The starting design is a nanobody that sits against two helices and a loop of its target, a GntR-family DNA-binding transcriptional regulator from Alphaproteobacteria.

Target sequence: MSASRETASHIADSLKSEMLSGDLAPGQRLGEAALAERFSVSRGPIRDALSRLVEIGIAVSVPNVGTRVREFTQSEARELYELRETLEAEAAGLAARRSNQVEKDALVSLTYVSEDRFGPGGQGTDNDFHLELARMSGNGLLLRLLSEQLYPQLMLLRIHSRNATGRLGKALNEHHGICDAVVSGDPELASILMRRHVQNSWKSFCDRMDYAGAAPKTKQGQLT

Starting nanobody: EVQLVESGGGLVQAGGSLRLSCAASGSIADARLVGWYRQAPGKQRVVVASITSSGGAGYSNSVKGRFTISRDNAKNTVYLQMNSLKPEDTAVYYCWLYFFSGISYWGQGTQVTVSS

In silico complex, binder last:
Amino acid sequence: MSASRETASHIADSLKSEMLSGDLAPGQRLGEAALAERFSVSRGPIRDALSRLVEIGIAVSVPNVGTRVREFTQSEARELYELRETLEAEAAGLAARRSNQVEKDALVSLTYVSEDRFGPGGQGTDNDFHLELARMSGNGLLLRLLSEQLYPQLMLLRIHSRNATGRLGKALNEHHGICDAVVSGDPELASILMRRHVQNSWKSFCDRMDYAGAAPKTKQGQLT
Amino acid sequence: EVQLVESGGGLVQAGGSLRLSCAASGSIADARLVGWYRQAPGKQRVVVASITSSGGAGYSNSVKGRFTISRDNAKNTVYLQMNSLKPEDTAVYYCWLYFFSGISYWGQGTQVTVSS
């Protein structure tokens, strides 16, 4: 890619991927000069790329300090989950009301996918199920808000909680219940079940975050 | 329009194995989900196995551990390896593609009969 707009876009995508894989840690400095050298470009495309990551909400720009990978406070994590609860419950309800049989078949297939190839914390498959519900809602604004802002932030938040065992199985079982409600065309049940699903996910996150913030790391390096 | 042709079905003794193939007339690389469904006599068509564009596979509880789905995007072909077959696996097996556009395609089906 030689066009400068395409260059800035590719840089942003590369950095986003590194953030969401954990290669760029939360709180890590994103220095313009170092990145310009790394990507063999001027500082302009780097500045544009970093601005995009700030707009998505996965980087923060601090005056006179620079840009760094966003690090969520417990309060910010709560706010993210409160918004997730509202938007995803609505998406599930709309999906039950608006989806056609082809979309319902796809959702059923997704409830059986169990991927050890998930991103950290099992986020890949979880996001696919939730993204499919957002698509099935028929609300393009809701889909865009979830896919372009909320879910990247959620994935970044989950880097701190790279222990997916136990809760992933419970999350997948909850997906079956939500799926049944959507397939049956029951918007109110789908919405309630999704709301409870997100609430359960928040409780599990709080348990891991409180332990990670209060206790030393285990000898295995795994946060529990 | 994409056409799907299943093959590899037939009669097999309980405990045996079969490998189903599904050849697509077009590219499956852009398919969001690729999978197998089955319909037993007098029953509703149900999902057996699916595989996402990222390679994640899922299986219904009744076949998990016995069946393996795979895809070969270069050949536009999907496979279902079925081991330790049981009489309750007797069904017509359908290949299915689902694209990001929301469009899906079904094959005509291939009969699998498992004798006791």

Residues are numbered sequentially along each chain, without an antibody numbering scheme. All structures and binding outcomes here are computed, and none has been checked by experiment.

The nanobody's Leu33, Tyr37, Val47, Ser50, Trp96 and Tyr98 line the target helix running from Val102 to Leu110. In CDR2, Ala57 and Tyr59 pair backbone to backbone with the target's loop at Ser114 and Tyr112. Binder residues Arg32, Tyr98 and Phe100 reach the other helix, at Asp128, Glu132 and Arg135 respectively. This design is the current lead until a variant beats it.

In the Ser50Phe + Gly102Gln variant, the predicted interaction is greatly weakened. The binder's Ser50 had hydrogen-bonded to the backbone of target Ser109, while its Gly102 in CDR3 only grazed the surface. No reliable pose emerges. A bulky ring with no hydroxyl may fit poorly at position 50, but the substitutions are not tested separately.

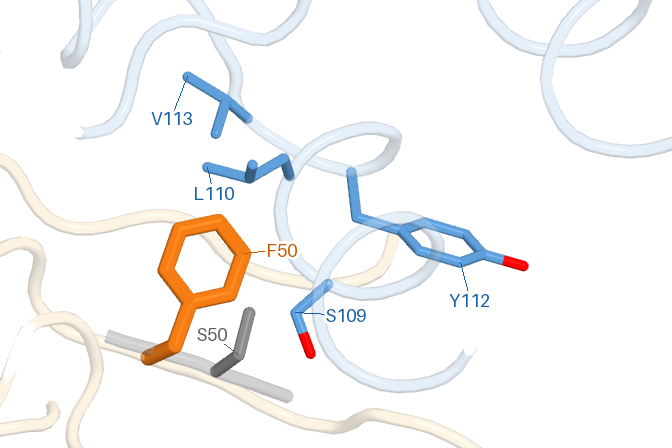
Ser50Phe beside target Ser109, Leu110, Tyr112 and Val113, with the old side chain gray, the new one orange and target residues blue. Here and below, any dashes link polar atoms that lie close in one sampled model; the discussion ignores those that don't recur across predictions.

Tyr59Val roughly matches the current lead in predicted binding and is not kept. The backbone hydrogen bond to target Tyr112 fades to a light touch, so this pairing seems dispensable.

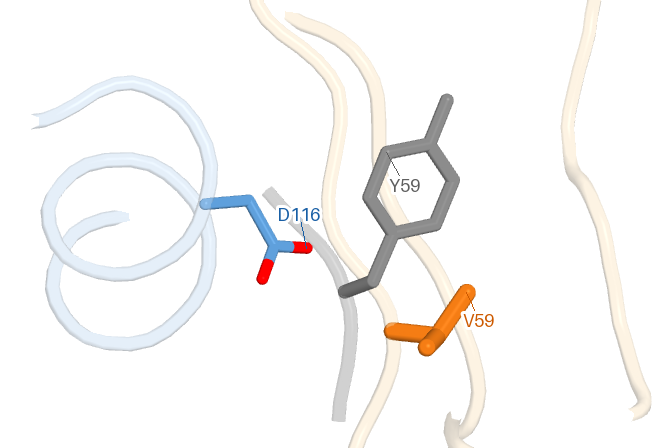
Tyr59Val with target Asp116.

Arg32Tyr + Leu33Arg makes the binder far less sticky in the prediction. These CDR1 positions had packed against the target, Arg32 on Asp128 and Leu33 on Ala106 and Leu110. The variant has no dependable pose to inspect, though pushing a charge into that nonpolar patch is a likely cost.

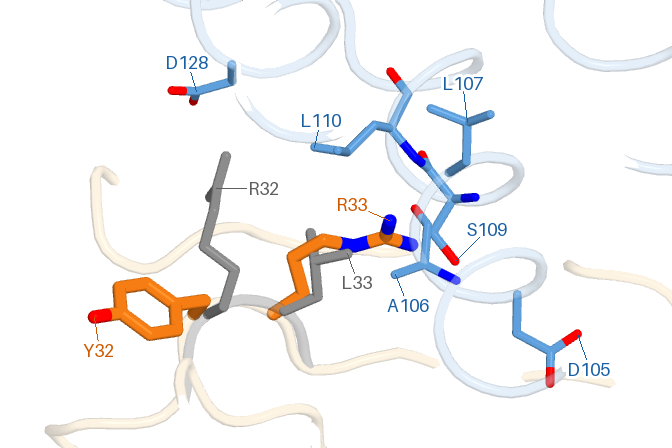
Arg32Tyr + Leu33Arg laid onto the earlier design's pose, near target Ala106, Leu110 and Asp128.

With Phe100Leu + Gly102Val in place, the nanobody is expected to bind about the same, and the lead stands. Position 100 trades a backbone hydrogen bond to target Arg135 for packing on it, and the new valine rests on the target's Val102 and Glu103. Gain and loss may cancel.

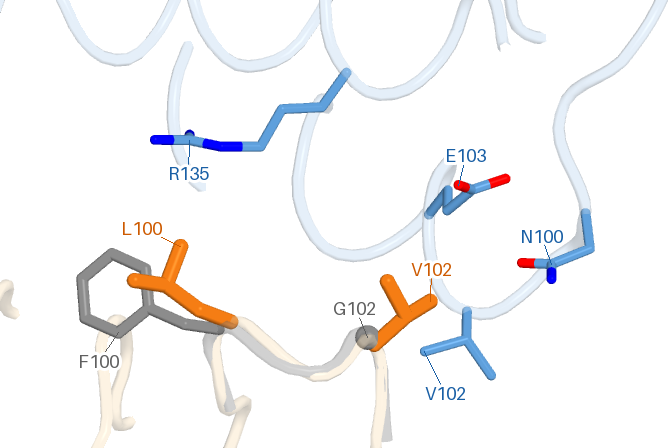
Phe100Leu + Gly102Val with target Val102, Glu103 and Arg135.

The Gly55Met variant is predicted to bind about as well as the current lead and is set aside. Neither residue makes steady contact with the target from this CDR2 position, which probably explains the indifference.

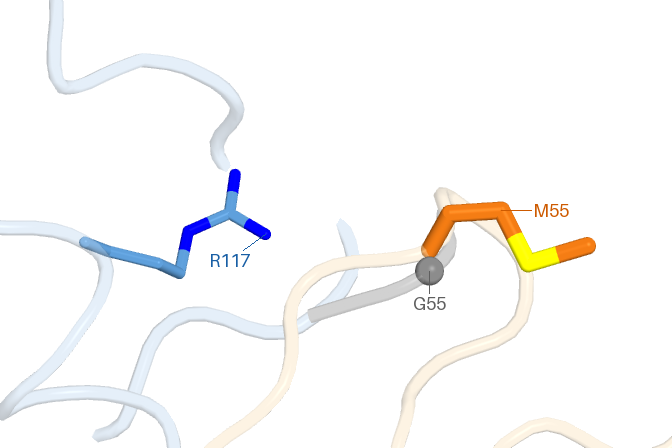
Gly55Met with target Arg117.

Leu33Ile + Phe100Gln reinforces the modelled interaction and becomes the current lead. Ile33 covers target Ala106 and Leu110 as leucine did, while Gln100 gives up the backbone bond to Arg135 and only brushes it. Elsewhere, the binder's Arg32 now packs on Arg135 and its Thr52 packs against and hydrogen-bonds to Asp128, while Tyr37 and Trp96 lose contact with target Ser109. The gain may come from this resettling, and neither substitution can claim it alone.

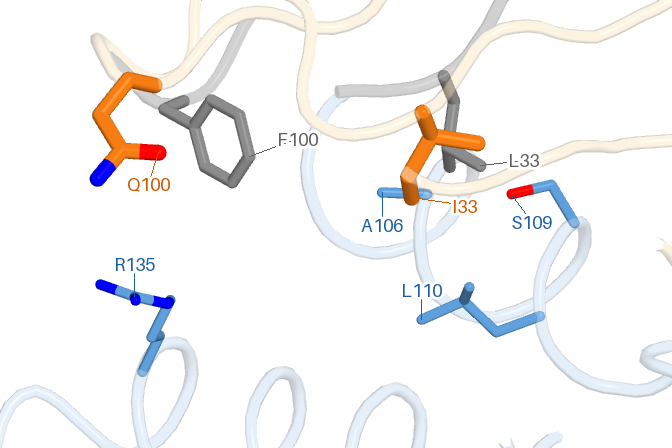
Leu33Ile + Phe100Gln with target Ala106, Leu110 and Arg135.

In the Ala57Tyr variant, the computed interaction is strengthened, and the substitution is carried forward. Position 57 keeps its backbone pairing with target Ser114, extends it to Glu115, adds another hydrogen bond to Glu115 and packs on Glu115 and Asp116. Tyrosine, a broad ring with a polar tip, seems well suited to this charged loop, enough to outweigh the loss of the binder's Ser50 bond to Ser109.

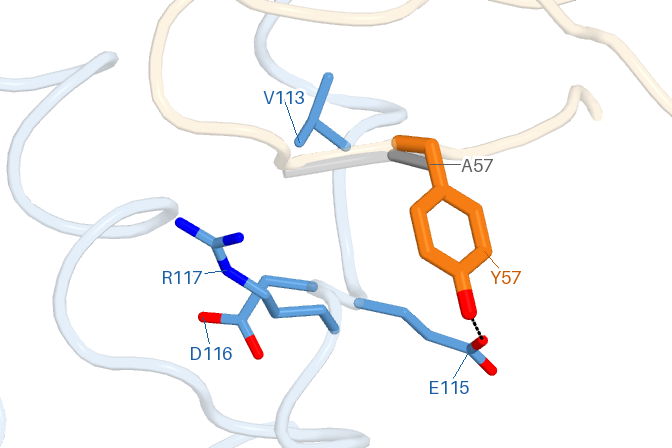
Ala57Tyr with target Val113, Glu115, Asp116 and Arg117.

Gly56Ile underperforms the current lead in the prediction. Glycine had only skimmed the target here. Isoleucine packs on target Val113, but the binder's Thr52 stops doing so, which suggests that the new side chain displaces a useful contact.

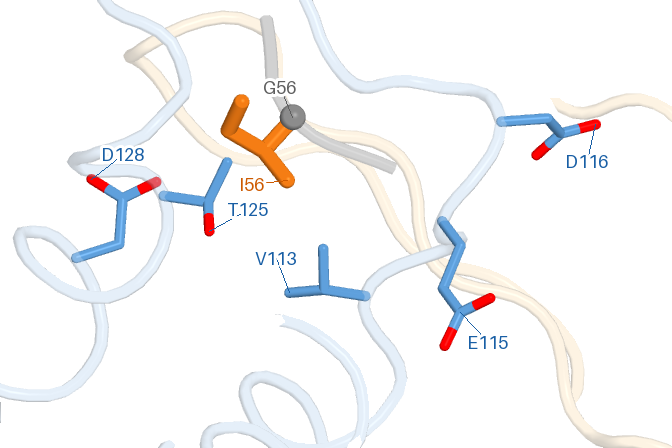
Gly56Ile with target Val113, Glu115, Asp116, Thr125 and Asp128.

Arg32Pro + Tyr98Arg leaves the binder far less sticky as modelled, with no trustworthy pose. In the lead, Arg32 forms a salt bridge with target Glu132, and Tyr98 hydrogen-bonds to that same glutamate while packing on it, Val102 and Ala106. Proline cannot supply the charge, and arginine is a poor substitute for a ring on nonpolar surface, so either could be responsible.

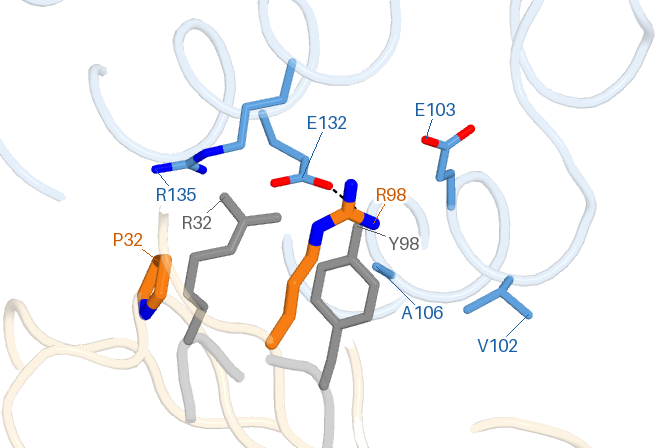
Arg32Pro + Tyr98Arg with target Val102, Ala106, Glu132 and Arg135.

With Gly58Ser in place, predicted binding is much worse. Where glycine lay lightly against the target loop, serine hydrogen-bonds to the backbone of Ser109 and Tyr112, and the binder's Ser50 regains its bond too. But Tyr57 loses its pairing with target Ser114, and Thr52 comes off Val113. Even a small side chain appears to pry CDR2 out of position, at a cost the new bonds do not repay.

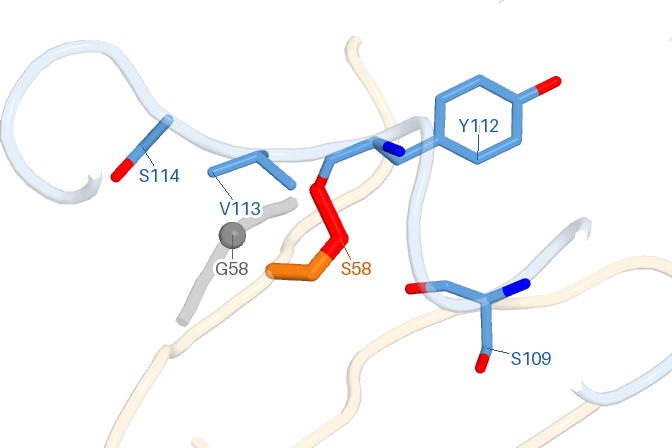
Gly58Ser with target Ser109, Tyr112, Val113 and Ser114.

The Arg32Tyr + Ile33Leu variant is expected to bind less tightly than the current lead. Tyr32 hydrogen-bonds to the backbone of target Asp128 and packs on Glu132, but the salt bridge is gone. Leu33 covers the same patch as isoleucine, and added contacts with target Ser109 and Arg135 do not rescue the design. The missing charge is a plausible cause, although the return to leucine may also matter.

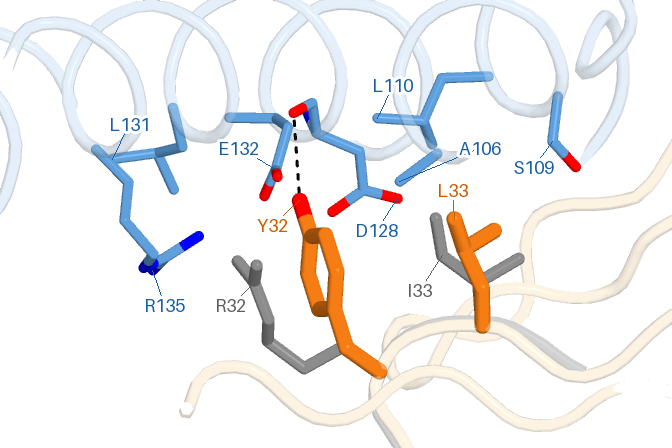
Arg32Tyr + Ile33Leu with target Ala106, Leu110, Asp128 and Glu132.

Gln100Phe + Gly102Tyr reinforces the predicted interaction and takes over as the current lead. Glutamine had no steady contact, whereas the restored Phe100 packs on target Arg135 and bonds to it through its backbone. Tyr102 fills space that glycine left open, packing on target Glu103 and Arg135 and hydrogen-bonding to the latter's backbone. Flat rings suit the long side chain of arginine. Meanwhile, the binder's Arg32 gains a salt bridge and a hydrogen bond with Asp128, and Trp96 returns to Ser109.

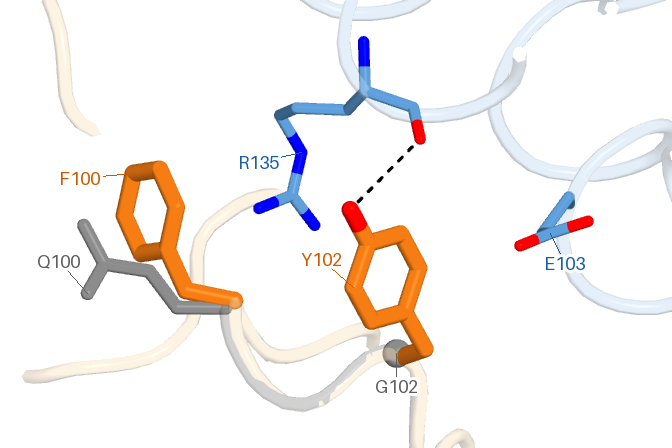
Gln100Phe + Gly102Tyr with target Glu103 and Arg135.

In the Tyr59His variant, the modelled interaction is essentially preserved, and the lead is unchanged. Both rings only graze target Tyr112. As the earlier valine suggested, this side chain seems to matter little.

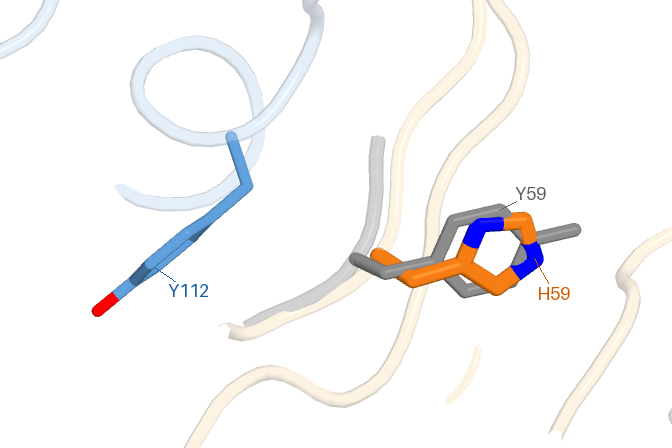
Tyr59His with target Tyr112.

Ser54Ile + Gly56Leu falls far short of the current lead in predicted binding. The binder's Ser54 had hydrogen-bonded to target Asp128, and isoleucine finds no steady partner. Leu56 packs on target Val113, but Thr52 loses its hold on Asp128, as does the bond from Arg32 to that residue's backbone. The polar network around the aspartate seems to unravel, whether from the lost hydroxyl, the added bulk or both.

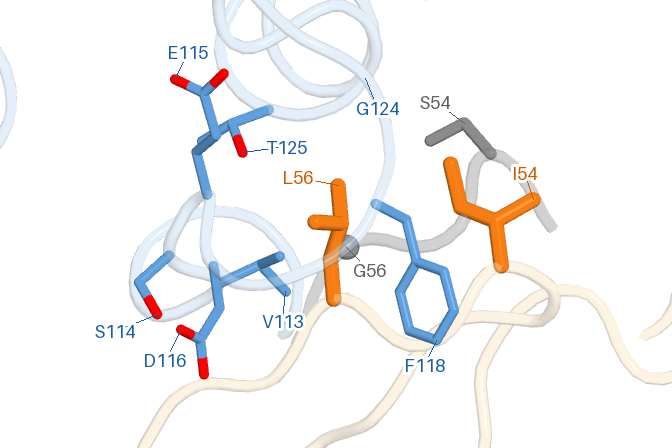
Ser54Ile + Gly56Leu with target Val113, Ser114, Glu115 and Thr125.

Gly56Val + Tyr102Ser renders the binder less sticky in the model. Like isoleucine before it, Val56 takes target Val113 away from Thr52. Ser102 packs on and hydrogen-bonds to target Glu103 but no longer reaches Arg135. Both changes could contribute.

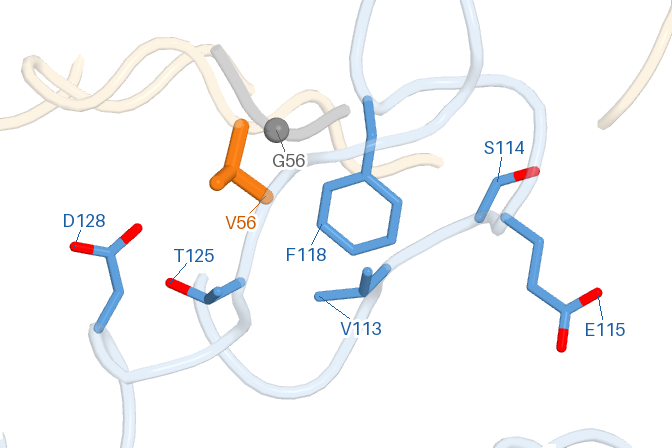
Gly56Val with target Val113, Ser114, Glu115 and Asp128.

With Tyr102Gly in place, the nanobody is predicted to bind worse. Its contacts from this position to target Glu103 and Arg135 vanish, leaving a faint touch on the target's Val102, and Trp96 slips off Ser109. Because Phe100 is retained, this variant shows that the tyrosine itself contributes to the computed interface.

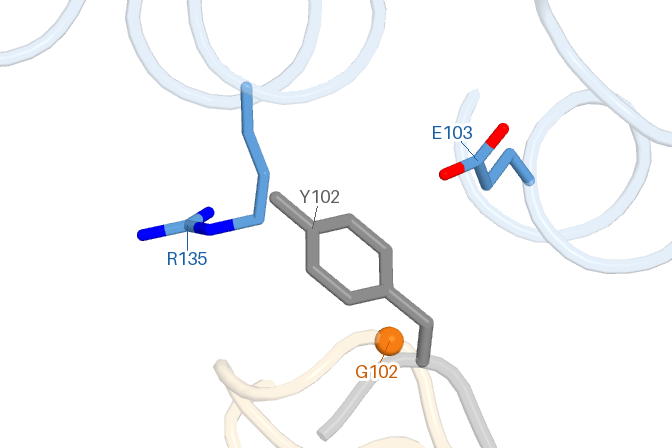
Tyr102Gly with target Glu103 and Arg135.

The best design overall is therefore the starting nanobody with Leu33Ile + Ala57Tyr + Gly102Tyr, position 100 having returned to phenylalanine. It is predicted to bind far better than the start, with a confidently modelled interface.

Final nanobody: EVQLVESGGGLVQAGGSLRLSCAASGSIADARIVGWYRQAPGKQRVVVASITSSGGYGYSNSVKGRFTISRDNAKNTVYLQMNSLKPEDTAVYYCWLYFFSYISYWGQGTQVTVSS

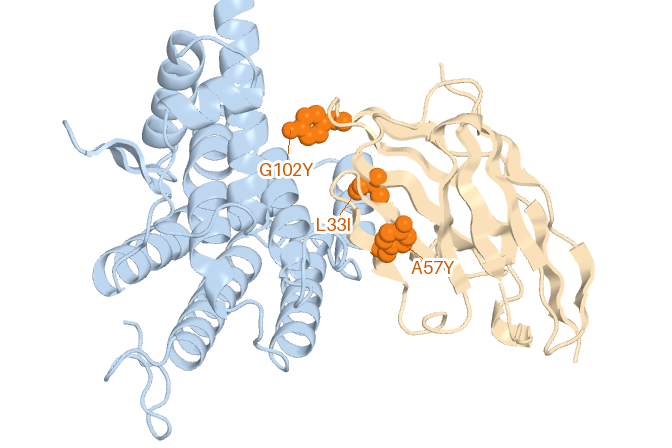
The whole final complex, with the target pale blue, the binder pale orange and side chains that differ from the start as orange spheres.

Against this target, the predictions favor nonpolar and aromatic cover for the helix from Val102 to Leu110. The binder's Ile33, Val47, Trp96 and Tyr98 provide it, while Tyr37 and Ser50 hydrogen-bond to the helix backbone. The acidic Asp128 and Glu132 are best met by a positive charge at binder position 32 and hydroxyls at 52, 54 and 98. Target Arg135 is well served by aromatic rings at 100 and especially 102. Along the target loop, tyrosine is favored at binder position 57, where it ends up pairing with Ser114 and packing on Arg117.

The predictions also favor keeping glycine at binder positions 56 and 58, where every side chain tried came with lost neighboring contacts, while 55 and 59 look tolerant. Bulk at 50, a charge at 33 or 98, a nonpolar residue at 54 and loss of Arg32 are best avoided, though each was seen only alongside another substitution. Throughout, a new contact seems worthwhile only if the binder keeps its hold on the target's loop and acidic patch.